The chemical problem at this site is to cover a mixed surface. On this DUF3310 domain-containing protein from Pseudomonadales, helices present small and hydrophobic side chains, charged groups lie nearby, and a short loop offers a histidine and exposed backbone. The binder is a nanobody, numbered sequentially along its chain rather than by an antibody scheme. All structures and binding changes described here come from computation, not from experiment.

Target sequence: MVNHPPHYTGHPSGVECIEVAEHLPFCLGNAFEYLYLRDAKGNPLENIEKAIWYVNRHQETYPDKPALPEEAREALGMIVVHEPHPFGAAMLLIAGPQQCGSYDACMEMLKAEAERLRSGAAPRQAA

Starting nanobody: EVQLVESGGGLVQAGGSLRLSCVASGILSDGIILAWYRQPPGNERDWVATIYRSATKYADSVKGRFTVSRDNAKNTLYLQMNSLEPEDTATYYCWDYNRLIWGQGTLVTVSS

Backbone model:
């Protein structure tokens, strides 16, 4: 049995997903990870759709999230600097400070990207 | 409500330089991630550069020619564009990742 390693470092930032995700509630941590790894495993479209599902699930059940500690905020910023729109914005809305309507905005952006991919557009990758 | 206003665009000859400014009506603290995008005529918006604190990233097409910077005391994001080429012709937009707002754009035309 091979568990997915919790500290994948293939992202252009060189920052591991777990540096942010371990500080998030379960569903938001999963959503963040699906976006972070969207091009490393599986199908980018499916990964975006799973992230949307997890954001929606979090919003439906217990939408609060704790503030990230300083090191995790720095890690988040370093990851996002390498992310094209909408993924950088979506990751900020998932892991950053909670704002009114932030989960809806996150899901709207990701749904638009999912539709773009369904129409045959190329995936947008971290650089 | 925070607004972003770009300025500094214009007509410039190839090889020339131009500095764009993006002034925010609200505070641009170090925690705000800011970017420049550009939209060539008839095309989609393309990412140009992103800045978070001192960390910067650039599209390959502009590396070594463009420099993004910020002055938080003036609530301003800058894009210094050197060695301009006709392919740099576009409307340039600033983007605030945290607030999800775009500026209205400033047109840069590079003539050969």
């Amino acid at each position: 049995m091979v568990n997915h390693p919790p500290h994948y470092t293939g992202h252009p930032s060189g920052v591991e997903c777990i540096e942010v995700a371990e500080h998030l509630p379960f569903c938001l941590g999963n959503a963040f990870e699906y976006l972070y790894l969207r091009d490393a495993k599986g199908n980018p479209l499916e990964n975006i759709e799973k992230a949307i599902w997890y954001v929606n699930r979090h919003q439906e059940t217990y939408p609060d999230k704790p503030a990230l500690p300083e090191e995790a905020r720095e890690a988040l910023g370093m990851i996002v600097v390498h992310e094209p729109h909408p993924f950088g914005a979506a990751m900020l809305l998932i892991a950053g400070p909670q704002q009114c309507g932030s989960y809806d905005a996150c899901m709207e952006m990701l749904k638009a990207e999912a539709e773009r991919l369904r129409s045959g557009a190329a995936p947008r990758q971290a650089a | 409500e925070v607004q972003l206003v770009e300025s500094g665009g214009g007509l410039v000859q190839a090889g020339g330089s131009l500095r764009l400014s993006c002034v925010a009506s609200g505070i641009l603290s170090d925690g705000i991630i800011l970017a420049w995008y550009r939209q060539p005529p008839g095309n989609e918006r393309d990412w140009v550069a992103t800045i978070y604190r001192s960390a910067t990233k650039y599209a390959d097409s502009v590396k070594g020619r463009f420099t993004v910077s910020r002055d938080n005391a003036k609530n301003t994001l800058y894009l210094q564009m050197n060695s301009l080429e006709p392919e740099d012709t576009a409307t340039y937009y600033c983007w605030d990742y945290n607030r999800l707002i775009w500026g209205q754009g400033t047109l840069v035309t590079v003539s050969s």

In the starting model, the binder's CDR2 lies along the target helix bearing Gly77, Met78 and Val81, with a salt bridge to Glu74. CDR3 reaches the target's loop at Glu83 and His85 and the helix beyond it, from Gly88 to Leu93. Each round edits the incumbent, the best design so far, and is judged against it.

Round 1 puts methionine in place of Tyr97, in CDR3, and predicted binding is about unchanged. The tyrosine rests against the target's Val80, Gly88, Ala89 and Leu92 and hydrogen-bonds to the backbone of Glu83. Methionine keeps the Gly88, Ala89 and Leu92 contacts and gives up the others. Its flexible hydrophobic chain seems an adequate substitute, but with no gain, tyrosine stays.

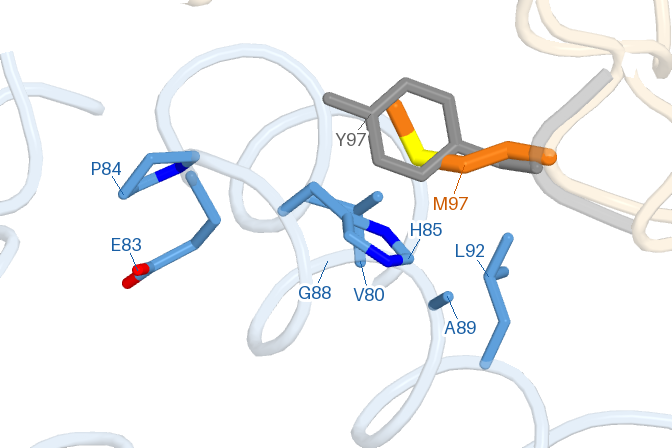
Methionine (new, orange) in place of Tyr97 (old, gray), with target residues in blue, including Val80, Glu83 and Leu92. The close-ups each come from a single predicted structure, whose polar contacts are dashed; some don't hold up in repeat predictions, and the text doesn't count them.

In round 2, phenylalanine in place of Tyr97 comes out behind in the prediction. The variant cannot be placed reliably on the target, so its contacts are unknown. Removing the hydroxyl rules out the side-chain hydrogen bond to the target's Glu83, yet methionine also lacks that bond. Perhaps a rigid ring needs a polar anchor here while a flexible chain can adjust.

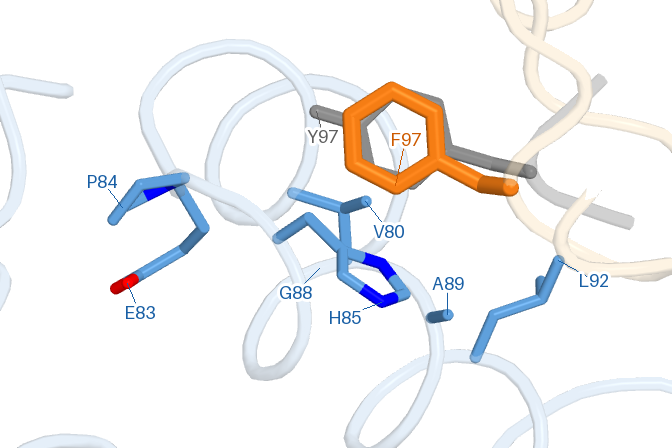
Phenylalanine in place of Tyr97, near the target's Glu83, Gly88 and Ala89.

Round 3 tries tryptophan in place of Tyr97, which is predicted to impair binding. Again no dependable pose emerges. The larger ring may fit poorly between the target's Val80 and Ala89, and it cannot offer a hydrogen bond from the same spot as tyrosine.

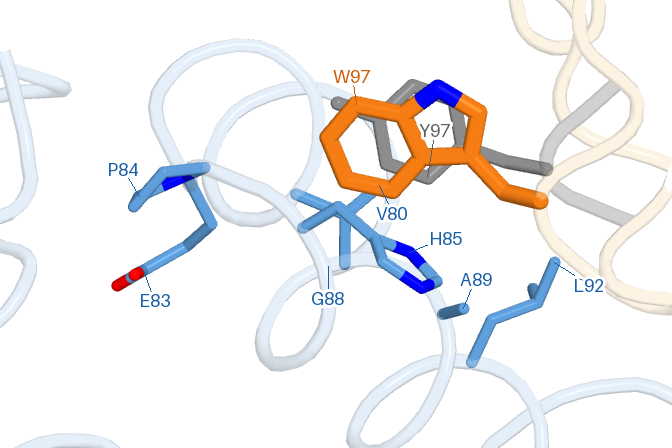
Tryptophan in place of Tyr97, beside the target's Val80, Ala89 and Leu92.

Round 4 combines proline in place of Arg53, in CDR2, with tyrosine in place of Trp95, in CDR3, and the pair is expected to hurt. Arg53 forms the salt bridge to the target's Glu74, and Trp95 leans on its His85. Proline removes the charge and constrains the backbone, while tyrosine offers a smaller ring. The resulting pose is uncertain, and either edit could be responsible.

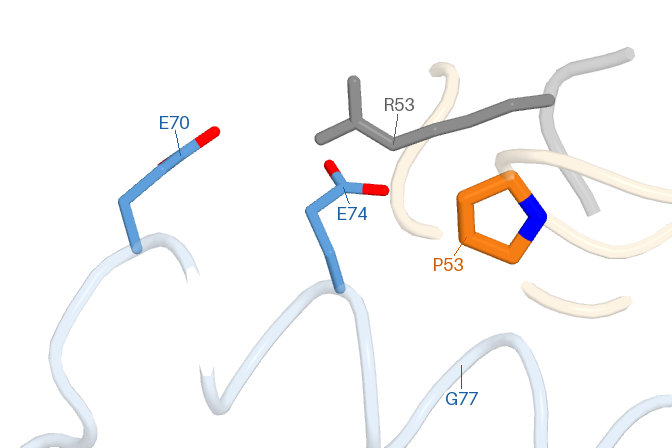
Proline in place of Arg53, overlaid on the earlier design's pose near the target's Glu70, Glu74 and Gly77.

Glycine in place of Ala55, in round 5, is predicted to destabilize the complex severely. The alanine's methyl group touches the target's Met78. Glycine removes that group and gives CDR2 more backbone freedom. Either effect might matter, though the model settles on no reliable arrangement that would tell them apart.

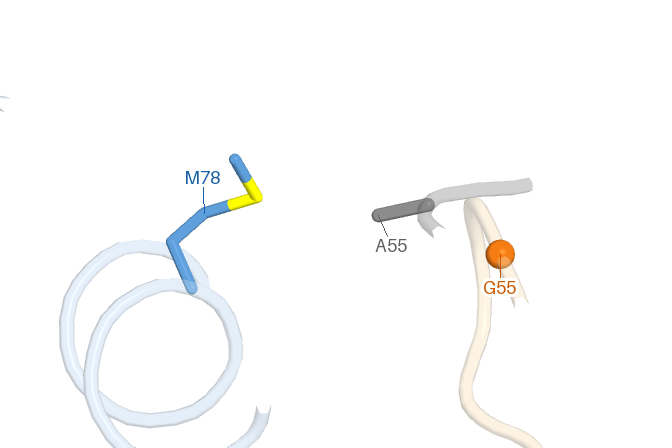
Glycine in place of Ala55, next to the target's Met78.

Round 6 pairs isoleucine in place of Tyr97 with tyrosine in place of Leu100, both in CDR3, and the result is computed to be unfavorable. In the incumbent, Leu100 sits against the target's Ala89 and Leu93. The edits put a bulky ring on that nonpolar patch and a short, branched chain where Tyr97 reaches Glu83. Poor fit is plausible for both, but the variant has no trustworthy pose and their effects cannot be separated.

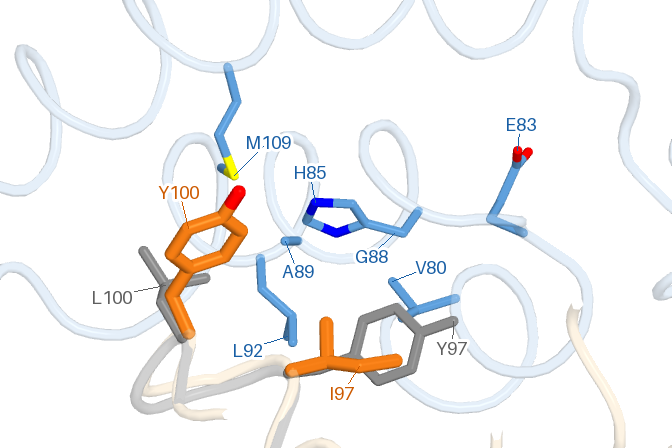
Isoleucine in place of Tyr97 and tyrosine in place of Leu100, overlaid on the earlier pose near the target's Val80, Ala89 and Met109.

Round 7 places asparagine in CDR1, in place of Ile32, and comes out ahead in the prediction. Neither residue touches the target consistently, so contacts do not explain the gain. A polar side chain may suit the solvent or the loop's shape better. The design with Asn32 becomes the incumbent.

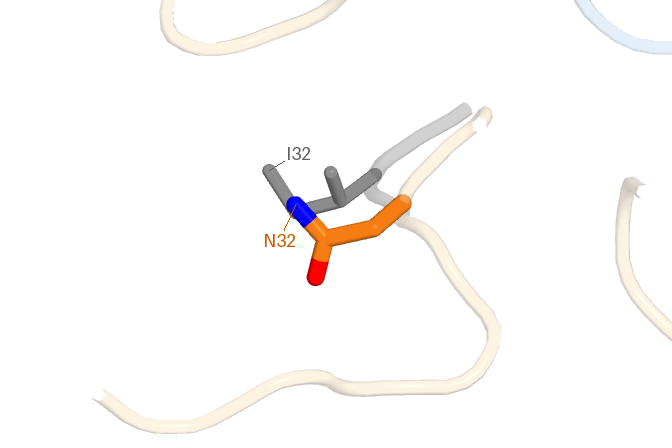
Asparagine in place of Ile32, with no target residue near enough to draw.

Round 8 returns to methionine in place of Tyr97, now alongside Asn32, and the prediction is essentially level. Methionine meets the target's Val80, Gly88 and Ala89 but makes no bond to the Glu83 backbone. A hydrogen bond that the incumbent makes from binder Tyr52 to target Glu74 also disappears. The contacts do not show what offsets these losses, and Tyr97 is retained.

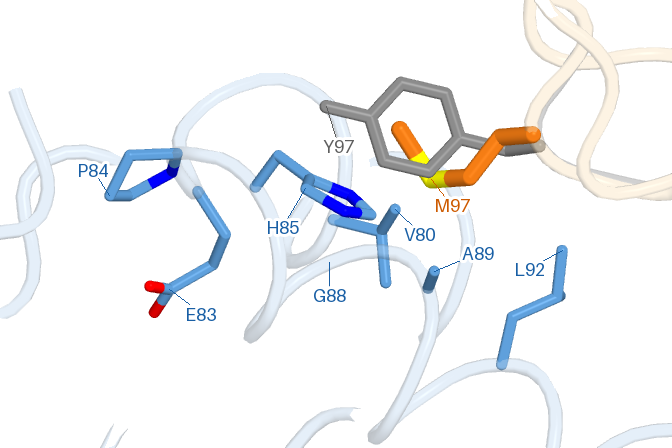
Methionine in place of Tyr97, among the target's Val80, Glu83, Gly88 and Ala89.

In round 9, asparagine in place of Lys57, in CDR2, is predicted to improve binding greatly. Lysine simply lies against the target's Val81 and His82. Asparagine hydrogen-bonds to His82 and to the backbones of Val81 and Ala127, the target's C-terminal residue. Its short amide can both donate and accept hydrogen bonds, which probably suits the polar groups at this helix end better than a long, charged chain. Asn57 joins Asn32 in the incumbent.

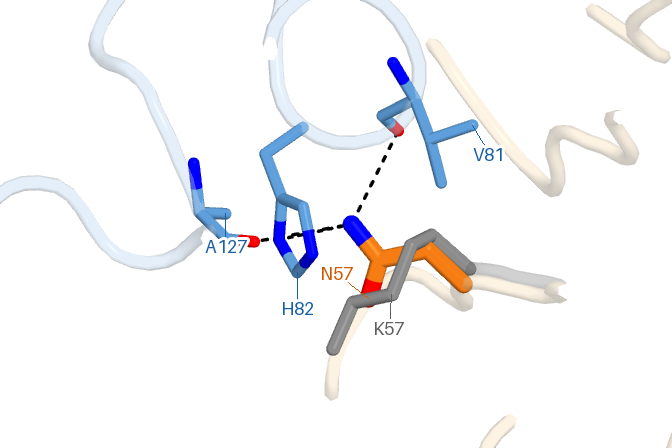
Asparagine in place of Lys57, with the target's Val81, His82 and Ala127.

Methionine in place of Leu100, in round 10, falls far behind in the prediction. In this incumbent the leucine contacts the target's Ala89, Leu93 and Met109, and methionine keeps only the last two. A salt bridge from the binder's framework Glu44 to the target's Arg116 is lost as well. Both side chains are hydrophobic, so the compact, branched shape of leucine may be what counts.

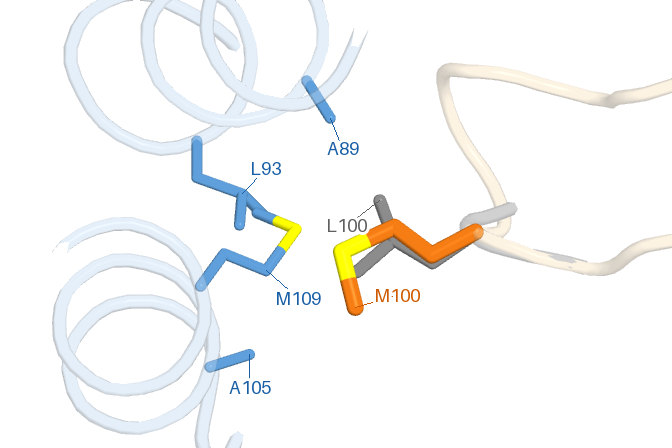
Methionine in place of Leu100, facing the target's Ala89, Leu93 and Met109.

Round 11 tests tyrosine in place of Arg53, an edit computed to be strongly unfavorable. A neutral ring cannot preserve the salt bridge to the target's Glu74, and the variant finds no well-defined position on the target. Since this edit is made alone, it supports the inference that position 53 needs a positive charge.

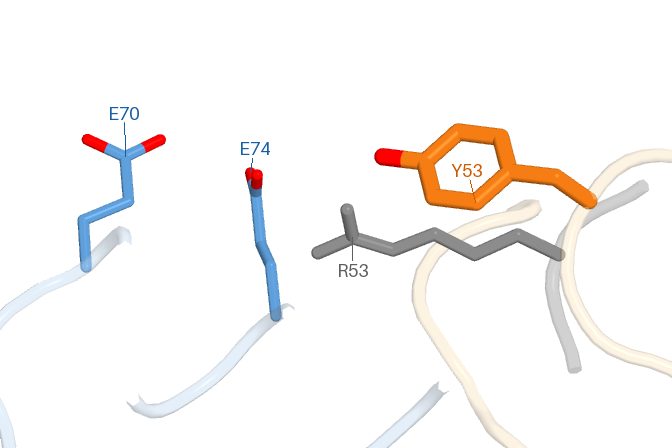
Tyrosine in place of Arg53, near the target's Glu70 and Glu74.

With tryptophan in place of Tyr52 in CDR2, round 12 leaves predicted binding much as it was. Tyrosine hydrogen-bonds to the target's Glu74 and covers Gly77, Met78 and Val81. Tryptophan touches all four but loses the hydrogen bond. Broader packing may compensate for the missing polar contact, and the incumbent stands.

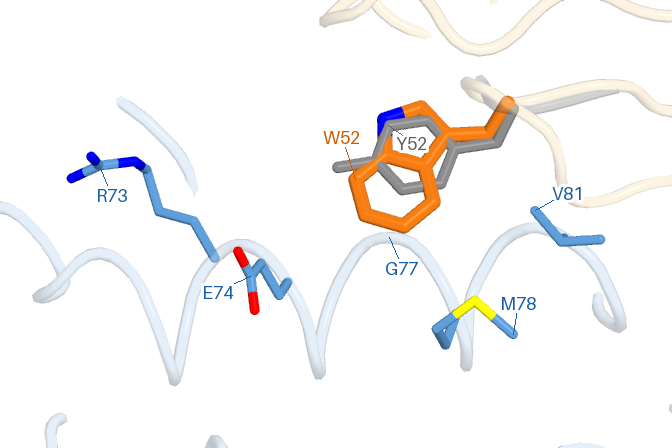
Tryptophan in place of Tyr52, over the target's Glu74, Gly77, Met78 and Val81.

Round 13 introduces arginine in place of Trp95 and proline in place of Tyr97, which together are expected to hurt badly. Arginine loses tryptophan's contact with the target's His85 and finds no lasting partner. Proline reaches only Ala89 and Leu92, with no bond to Glu83. The binder shifts, and its framework Tyr37 loses a hydrogen bond to the His85 backbone. The hold on the target's loop appears to give way, though neither edit can be singled out.

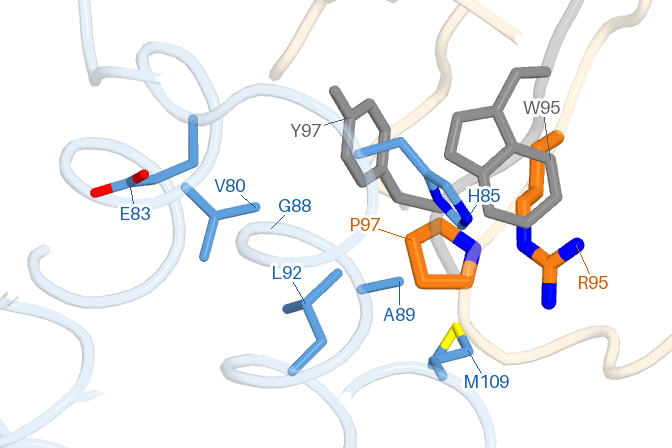
Arginine in place of Trp95 and proline in place of Tyr97, near the target's Glu83, His85, Ala89 and Leu92.

Round 14 brings arginine in place of Tyr52 and lysine in place of Arg53, and the pair is predicted to stabilize the complex. Lys53 preserves the salt bridge to the target's Glu74. Arg52 adds a second one while still lying across Gly77 and Val81, although the Met78 contact goes. Farther away, binder Tyr97 gains contacts with the target's Pro84 and His85, including a hydrogen bond to the His85 backbone. Extra positive charge at this acidic spot is a plausible cause, but the credit belongs to the pair, and both edits enter the incumbent.

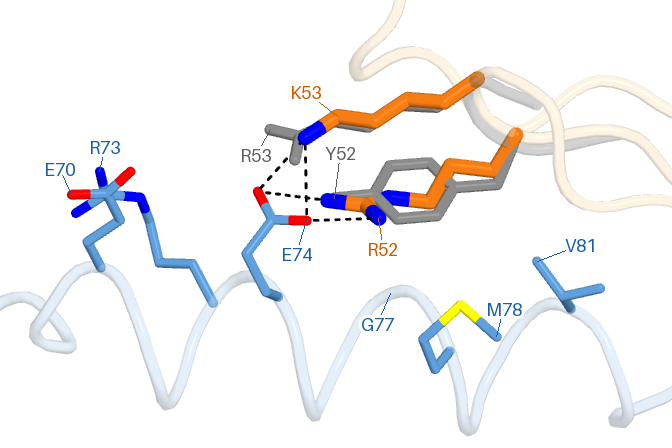
Arginine in place of Tyr52 and lysine in place of Arg53, around the target's Glu74, Gly77 and Val81.

In round 15, arginine in place of Thr50, in CDR2, and arginine in place of Tyr97 are together predicted to impair binding sharply. Thr50 touches the target's Val81, while Tyr97 now spans Val80, Pro84, His85, Gly88 and Ala89. Two long, charged side chains may be hard to bury against these largely nonpolar surfaces. With the pose unresolved, that explanation remains tentative.

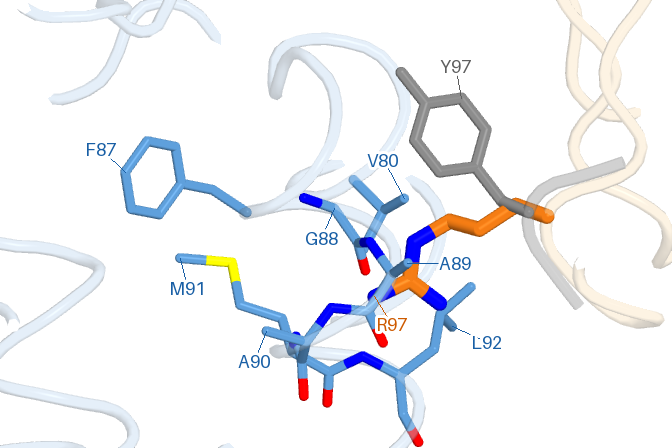
Arginine in place of Tyr97, overlaid on the earlier pose near the target's Val80, Gly88, Ala89 and Leu92.

Round 16 sets arginine in place of Lys53 and leucine in place of Tyr97, and comes out far behind in the prediction. Position 53 keeps its salt bridge to the target's Glu74. Leucine, however, touches only Gly88 and loses both backbone hydrogen bonds, and binder Ala55 parts from target Met78. The contacts point mainly to leucine's shorter reach, although the edits are not tested separately.

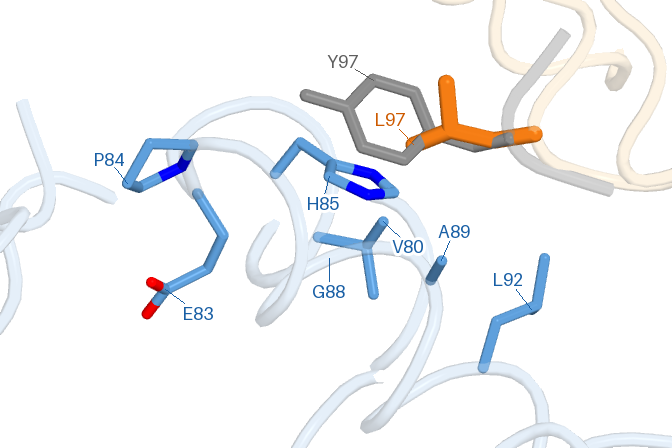
Leucine in place of Tyr97, with the target's Val80, Glu83, His85 and Gly88.

Asparagine in place of Tyr97, in round 17, is computed to be highly unfavorable, and its binding geometry is left in doubt. An amide can form hydrogen bonds, but this one is probably too short to reach the target's Glu83 and His85 backbones. It also offers little nonpolar surface to Val80 and Ala89.

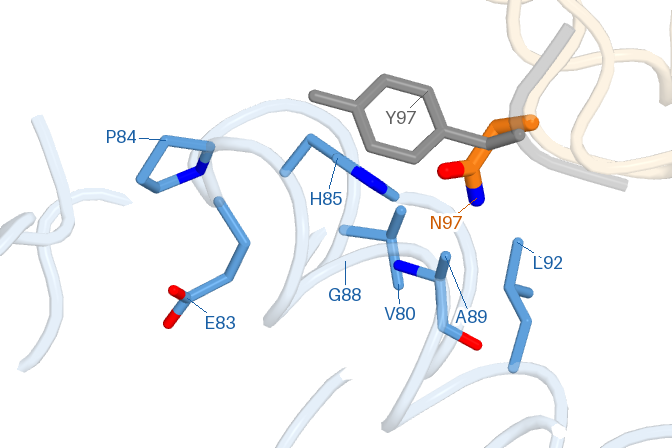
Asparagine in place of Tyr97, overlaid on the earlier pose near the target's Val80, Glu83, His85 and Ala89.

Round 18 revisits phenylalanine in place of Tyr97, and here it is predicted to destabilize the complex markedly. As before, no reliable pose results. The incumbent's tyrosine now bonds to the target backbone at both Glu83 and His85, which may explain why removing its hydroxyl costs more than in round 2. Tyrosine remains.

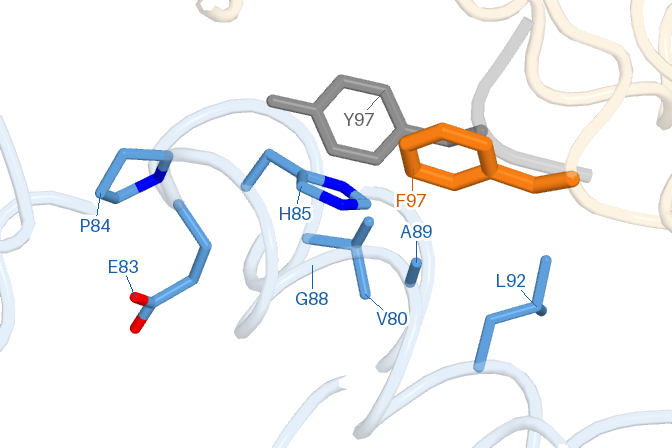
Phenylalanine in place of Tyr97, beside the target's Glu83, Pro84, His85 and Ala89.

The best design overall is the incumbent from round 14, carrying Asn32, Arg52, Lys53 and Asn57. It comes out far ahead of the starting nanobody in the prediction, and its interface is modelled with confidence.

Final nanobody: EVQLVESGGGLVQAGGSLRLSCVASGILSDGNILAWYRQPPGNERDWVATIRKSATNYADSVKGRFTVSRDNAKNTLYLQMNSLEPEDTATYYCWDYNRLIWGQGTLVTVSS

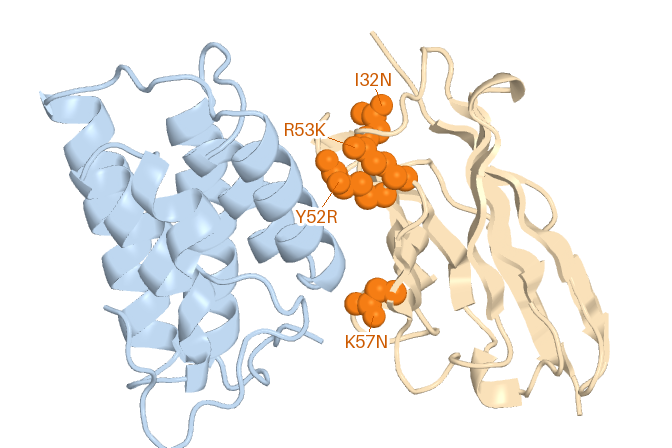
The whole final complex, with the target in pale blue, the binder in pale orange and side chains that differ from the start as orange spheres.

For this target, the predictions favor positive charge facing Glu74, supplied by binder Arg52 and Lys53, and a short amide at binder position 57 for Val81, His82 and Ala127. They favor alanine over glycine at 55, against the target's Met78, and leucine over methionine at 100, against its Ala89. Asparagine is preferred to isoleucine at 32, for reasons the contacts do not reveal.

At binder position 97, they favor tyrosine, which combines nonpolar packing with hydrogen bonds to the target's loop backbone. Only methionine matches it, and only in earlier designs with no test against the final one. Binder Tyr37, Trp95 and Trp102 gather around the target's His85, Ile33 and Thr50 cover Val80, Val81 and Leu92 between them, and Glu44 pairs with Arg116 and Arg124, though none of these binder residues is edited alone.

The predictions argue against removing the charge at 53, and against phenylalanine, tryptophan or asparagine at 97. Branched, charged or proline replacements at 97 also fare poorly, with the caveat that each comes with a second edit.